Student: The target is a bacterial EAL domain-containing protein with this sequence: MALNKNDRTLDAITNLYRAAYYLSLESKETGLNFLQKAKKILGDKIKLDVNKIRKQGEDNYLYWAEKILDEYKRLKTKLS

The starting design is a 73-residue minibinder: MSERERVRKALVFKIPISHLMFKIEDELARRGRVSEEVLREFLDDFRRDLKMGGLTDEEIRRLVDEWLRAVSQ

This is the structural model for those sequences.
Amino acid sequence: MALNKNDRTLDAITNLYRAAYYLSLESKETGLNFLQKAKKILGDKIKLDVNKIRKQGEDNYLYWAEKILDEYKRLKTKLS
Amino acid sequence: MSERERVRKALVFKIPISHLMFKIEDELARRGRVSEEVLREFLDDFRRDLKMGGLTDEEIRRLVDEWLRAVSQ
């Protein structure tokens, strides 16, 4: 029941996956909220700027979903 | 089907499969094995994500079968 360091990292990785997924469903604010939760845990390890992505138009959300997925894949390899 | 829709449909599979693989690898690293109960839980979450992404039950069954066959090789 108590979380440890590895559980926090898993939570952050799960939040990245969810961010990518909801952006791919074009659910902007839900996706960005998950990205922000992931950044709160991992900070500068996540190389994406939530505010920059939020300023983008709807036509770019599939592009950013792929970029978030790329970051997810990079970090899950490094942190697992 | 438009190119945009094709890309979206690929992502709604690609993203959940990437996370399924991560959970399996993490469980193996932590515990040395993935119990049947834990695997069932991971697969249930995966199916739920695919359904939310708009895949039919038939499409989900086919994809899960293909994935299971691929990982057993």
């Amino acid at each position: 029941m108590a979380l440890n360091k590895n559980d926090r990292t898993l939570d952050a990785i799960t939040n990245l996956y969810r961010a990518a997924y909801y952006l791919s469903l074009e659910s902007k604010e839900t996706g960005l909220n998950f990205l922000q939760k992931a950044k709160k845990i991992l900070g500068d390890k996540i190389k994406l700027d939530v505010n920059k992505i939020r300023k983008q138009g709807e036509d770019n959300y599939l592009y950013w979903a792929e970029k978030i997925l790329d970051e997810y894949k990079r970090l899950k390899t490094k942190l697992s | 089907m438009s190119e945009r829709e094709r890309v979206r449909k690929a992502l709604v599979f690609k993203i959940p499969i990437s996370h399924l693989m991560f959970k399996i690898e993490d469980e193996l690293a932590r515990r040395g094995r993935v119990s049947e109960e834990v695997l069932r839980e991971f697969l249930d979450d995966f199916r739920r994500d695919l359904k939310m992404g708009g895949l039919t039950d038939e499409e989900i069954r086919r994809l899960v079968d293909e994935w299971l066959r691929a990982v057993s090789q």

How does it sit on the target?

Tutor: Every structure and outcome here is computed, and none is confirmed by experiment. The binder's first helix lies across a mostly helical site. Its L11 rests against target S24, L62 and E66, and its I15 sits among Y17, A20, Y21 and L69. From the second helix, binder D49, M52 and G53 reach the area around target Y21.

Student: Do V to L at position 12, M to F at position 21 and D to E at position 49 together strengthen or weaken the predicted complex?

Tutor: They weaken it, so the start remains the working design. Binder V12 touches target Y21, D49 hydrogen-bonds to target Y17, and M21 has no steady contact. The variant cannot be placed reliably, and no single substitution can be blamed.

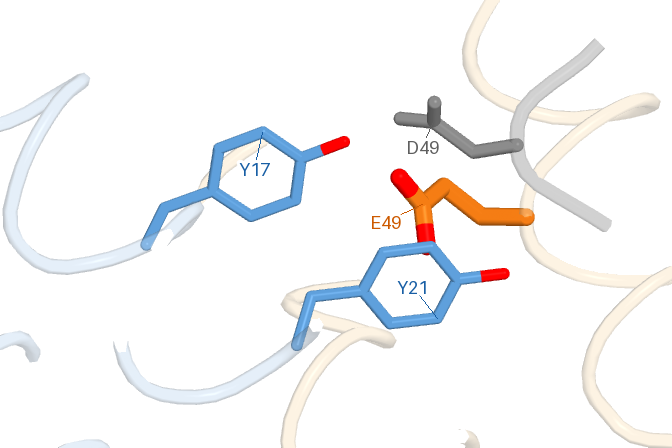
D to E at position 49, overlaid on the earlier pose, with the old side chain gray, the new one orange and target Y17 and Y21 blue. Throughout, dashed lines are the polar contacts of just the one model drawn; the text counts only contacts that most of the models share.

Student: Does R to K at position 4 tend to improve or spoil predicted binding?

Tutor: It seems to do neither, and R4 stays. Lysine trades a salt bridge with target E26 for one with D59 and still leans on L62, while binder R30 loses its bridge to target D7. Either positive side chain apparently finds an acidic partner here.

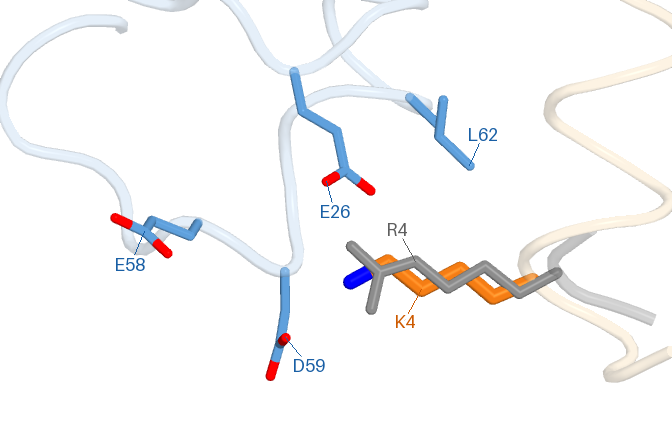
R to K at position 4, with target E26, E58, D59 and L62.

Student: Would I to W at position 15 make a better or a worse binder?

Tutor: A worse one, by prediction, with no dependable pose. Tryptophan's double ring is probably too large for the space isoleucine fills among target Y17, A20, Y21 and L69.

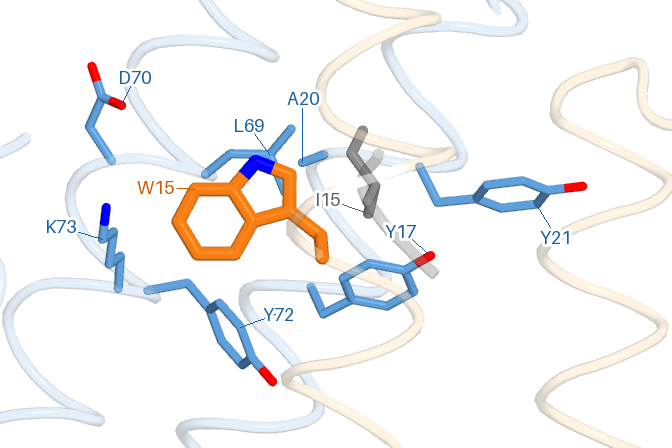
I to W at position 15, with target Y17, A20, Y21 and L69.

Student: Does I to V at position 15 raise, lower or preserve binding?

Tutor: It lowers predicted binding and leaves the placement uncertain. Valine keeps isoleucine's branching but lacks one carbon, so it may underfill the same pocket.

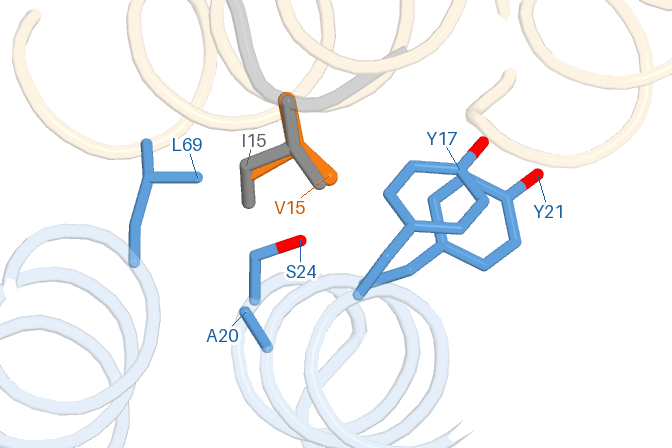
I to V at position 15, with target Y17, A20, Y21 and L69.

Student: Is the complex stronger or weaker with S to R at position 18?

Tutor: It is modelled as weaker. Binder S18 lies against target Y72 and makes backbone hydrogen bonds with Y72 and K76. Arginine's contacts are unresolved, but a long, positive side chain may be unwelcome near target K73 and K76.

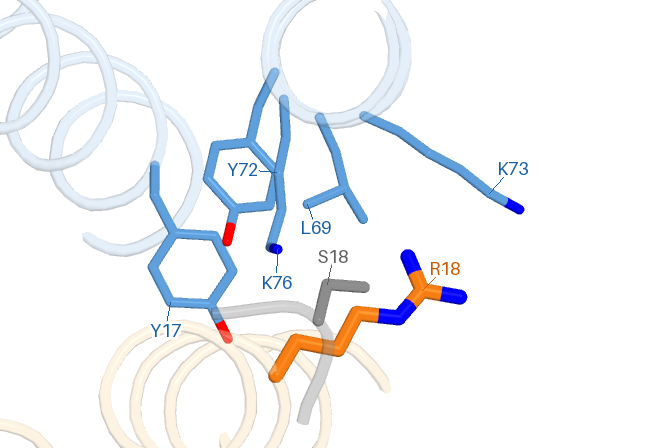
S to R at position 18, with target Y72, K73 and K76.

Student: Do P to W at position 16, S to K at position 18 and M to I at position 52 improve or spoil binding?

Tutor: They are expected to spoil it. In the working design, P16 meets target Y21, S18 meets Y72, and M52 meets Y22 and L25. Lysine might share arginine's difficulty, but three simultaneous changes and no trustworthy structure leave the cause open.

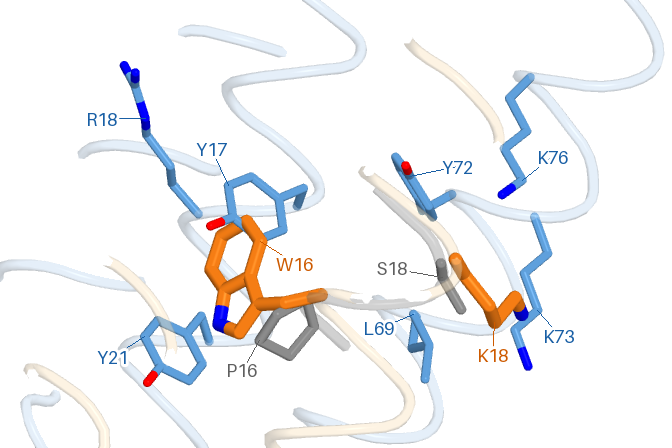
S to K at position 18 and P to W at position 16, overlaid on the earlier pose, with target Y17, Y21, Y72 and K73.

Student: Is the binder better or worse with D to M at position 49?

Tutor: It is predicted to be better, and this variant becomes the working design. The second-helix residue gives up its hydrogen bond to target Y17 and lies against both Y17 and Y21, keeping the backbone hydrogen bond with Y21. Those aromatic rings seem to prefer a flexible, nonpolar neighbor to a charged one.

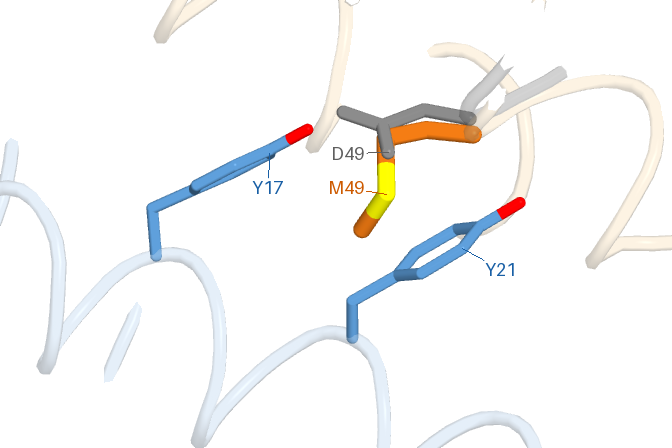
D to M at position 49, with target Y17 and Y21.

Student: Does binding rise, fall or hold with R to I at position 8?

Tutor: Computed binding falls sharply. Binder R8 rests on target L62, and the variant has no clear pose. A short, branched isoleucine may lack the reach of arginine's long chain.

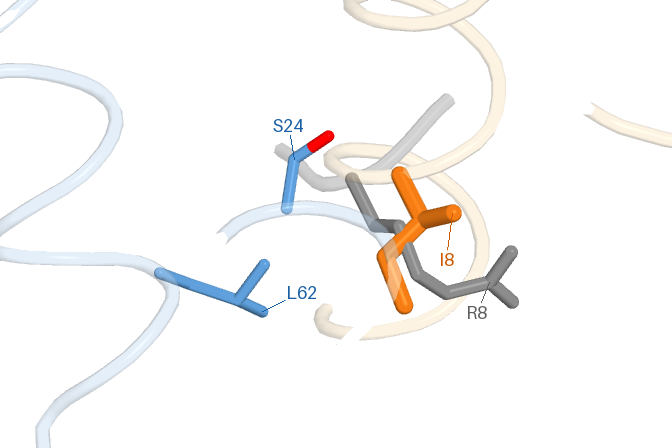
R to I at position 8, with target S24 and L62.

Student: Does L to Y at position 50 strengthen or weaken the complex?

Tutor: It greatly weakens the predicted complex. Binder L50 only grazes target Y21, and tyrosine's placement is uncertain, so the contacts do not explain this. The larger ring might disturb packing between the binder's own helices.

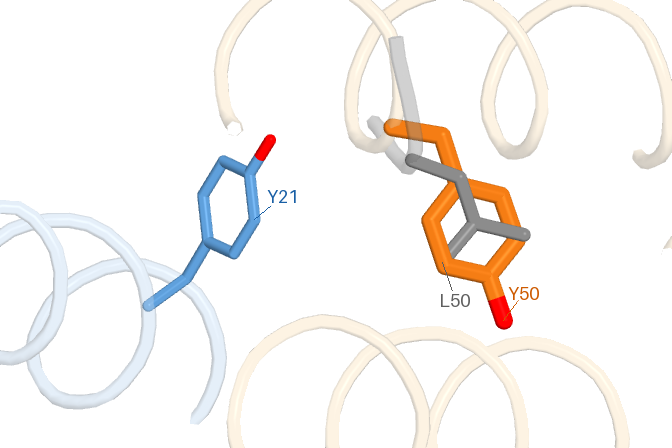
L to Y at position 50, with target Y21.

Student: Does M to Q at position 49 improve or spoil binding?

Tutor: It spoils modelled binding, so M49 stays. No reliable pose emerges, but glutamine is similar in length and more polar, which supports the idea that target Y17 and Y21 favor nonpolar contact from this position.

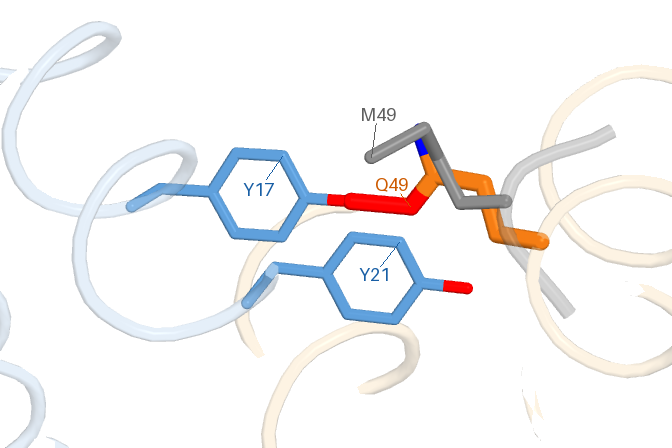
M to Q at position 49, with target Y17 and Y21.

Student: With M49 in place, does I to V at position 15 give a better or a worse binder?

Tutor: A far worse one in the prediction, again without a settled pose. Methionine apparently cannot compensate for trimming the side chain that sits between target Y21 and L69.

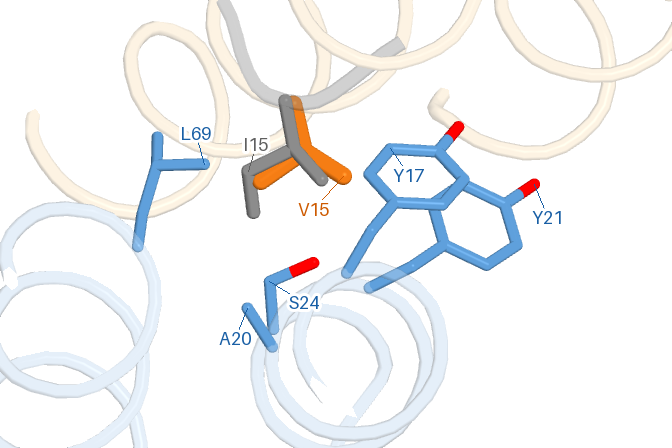
I to V at position 15, with target Y17, A20, Y21, S24 and L69.

Student: Does D to A at position 26 raise, lower or preserve binding?

Tutor: It raises predicted binding substantially and joins M49 in the working design. Aspartate only brushes target L10, and alanine has no steady partner. Elsewhere, binder R4 gains a hydrogen bond to the backbone of target E58, while binder S18 and H19 lose backbone hydrogen bonds with target Y72. These shifts do not clearly explain so large a gain.

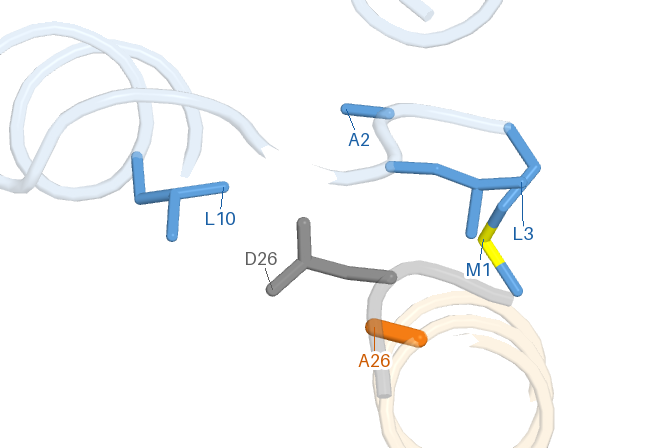
D to A at position 26, with target M1, A2, L3 and L10.

Student: Would L to N at position 11 strengthen or weaken the complex?

Tutor: It weakens the computed complex severely, leaving no credible arrangement. Leucine covers target S24, L62 and E66. The polar amide of asparagine probably replaces that packing poorly and is costly to bury.

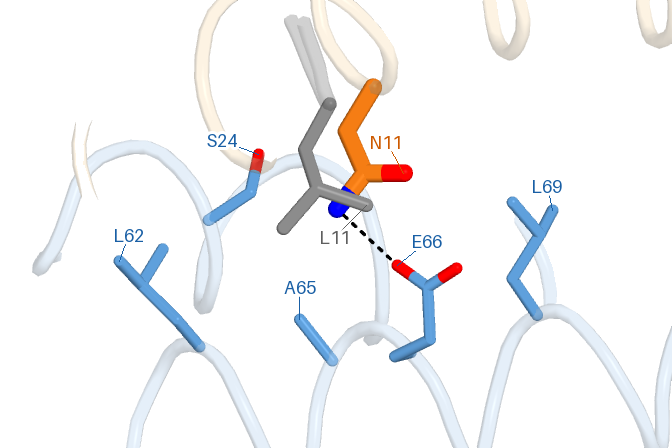
L to N at position 11, with target S24, L62 and E66.

Student: Do K to Y at position 14, I to L at position 15 and F to W at position 22 improve or spoil binding?

Tutor: They are predicted to spoil it badly. In the working design, K14 forms a salt bridge with target E66, I15 fills its pocket, and F22 touches target L10, I13 and K76. Tyrosine cannot keep that bridge, but the new contacts are unknown and the three effects cannot be separated.

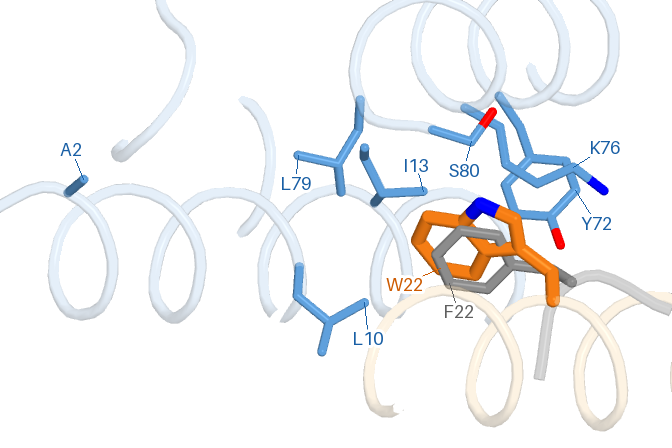
F to W at position 22, with target L10, I13, Y72 and K76.

Student: Do P to Q at position 16, S to T at position 18 and A to D at position 26 make the binder better or worse?

Tutor: Better, as modelled, and all three enter the working design. Where proline touches only target Y21, glutamine also lies against Y17 and hydrogen-bonds to it. Threonine exchanges serine's backbone hydrogen bond with target K76 for packing against L69, Y72 and K73. The restored aspartate now forms a salt bridge with target K76, so its value may depend on its surroundings. No one substitution can take the credit.

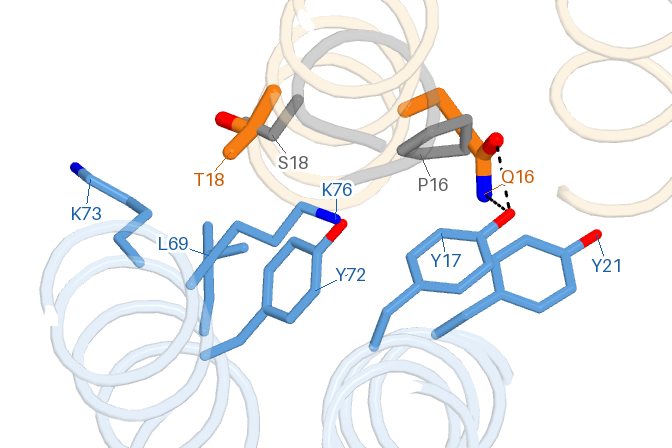
S to T at position 18 and P to Q at position 16, with target Y17, Y21, L69, Y72 and K73.

Student: Do R to K at position 4, I to E at position 15 and F to L at position 22 raise, lower or preserve binding?

Tutor: They lower expected binding greatly. Beforehand, binder R4 pairs with target E26 and binder F22 lies against target Y72, K73 and K76; afterward the pose is unresolved. A charge in the largely nonpolar pocket around binder I15 is a plausible cause, though this variant does not isolate it.

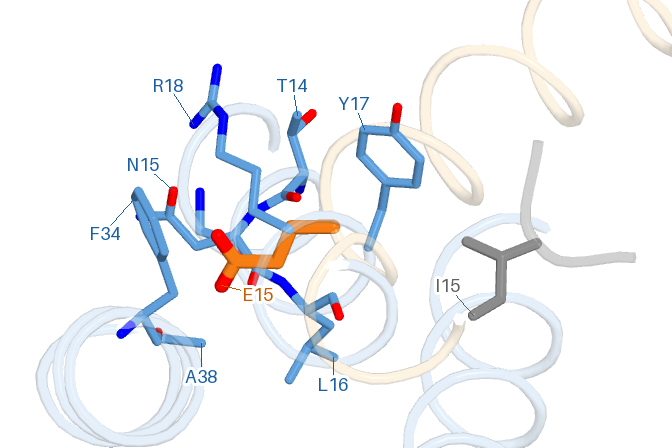
I to E at position 15, overlaid on the earlier pose, with target T14, N15, L16, Y17 and R18.

Student: Does V to K at position 12 strengthen or weaken the complex?

Tutor: It weakens the predicted complex markedly. Valine sits against target S24, whereas lysine reaches Y21 and L25. Binder Q16 loses its hold on target Y17, binder M49 loses its backbone hydrogen bond with target Y21, and binder K14 comes near the like-charged target K73. The longer, charged side chain seems to unsettle its neighbors.

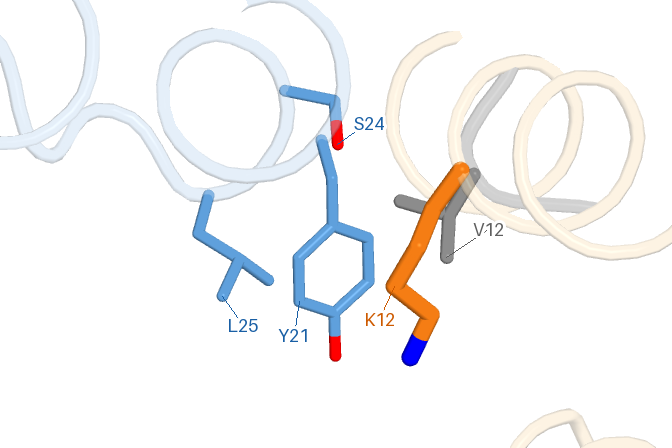
V to K at position 12, with target Y21, S24 and L25.

Student: Which design comes out best overall?

Tutor: The one carrying P to Q at position 16, S to T at position 18 and D to M at position 49, with position 26 back at its starting aspartate. It is predicted to bind far better than the start, with a confidently modelled interface: MSERERVRKALVFKIQITHLMFKIEDELARRGRVSEEVLREFLDDFRRMLKMGGLTDEEIRRLVDEWLRAVSQ

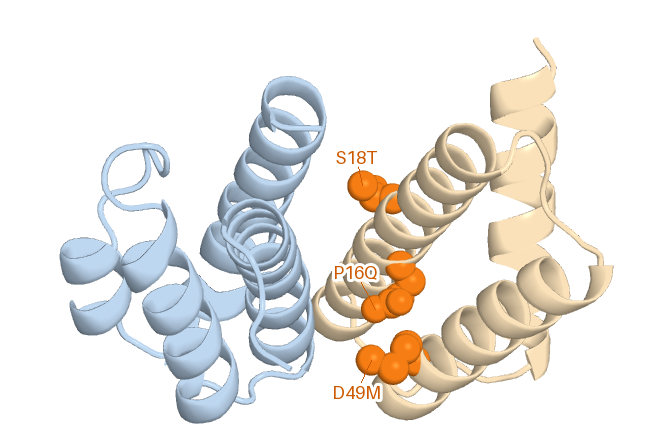
The whole final complex, with the target pale blue, the binder pale orange and the side chains that differ from the start as orange spheres.

Student: What does this target want from a binder?

Tutor: The predictions favor a closely fitted nonpolar center, with leucine at binder position 11, isoleucine at 15 and methionine at 49 beside target Y21. Around it they favor arginine at 8, valine at 12 and leucine at 50, and they accept arginine or lysine at 4. Glutamine at 16, threonine at 18 and aspartate at 26 do well as a set, although alanine at 26 does much better than aspartate alongside binder P16 and S18. Binder K14 and F22 supply a salt bridge and aromatic packing, but neither is varied alone. The predictions argue against enlarging or shrinking position 15, polar side chains at 11 or 49, long positive ones at 12 or 18, isoleucine at 8 and tyrosine at 50.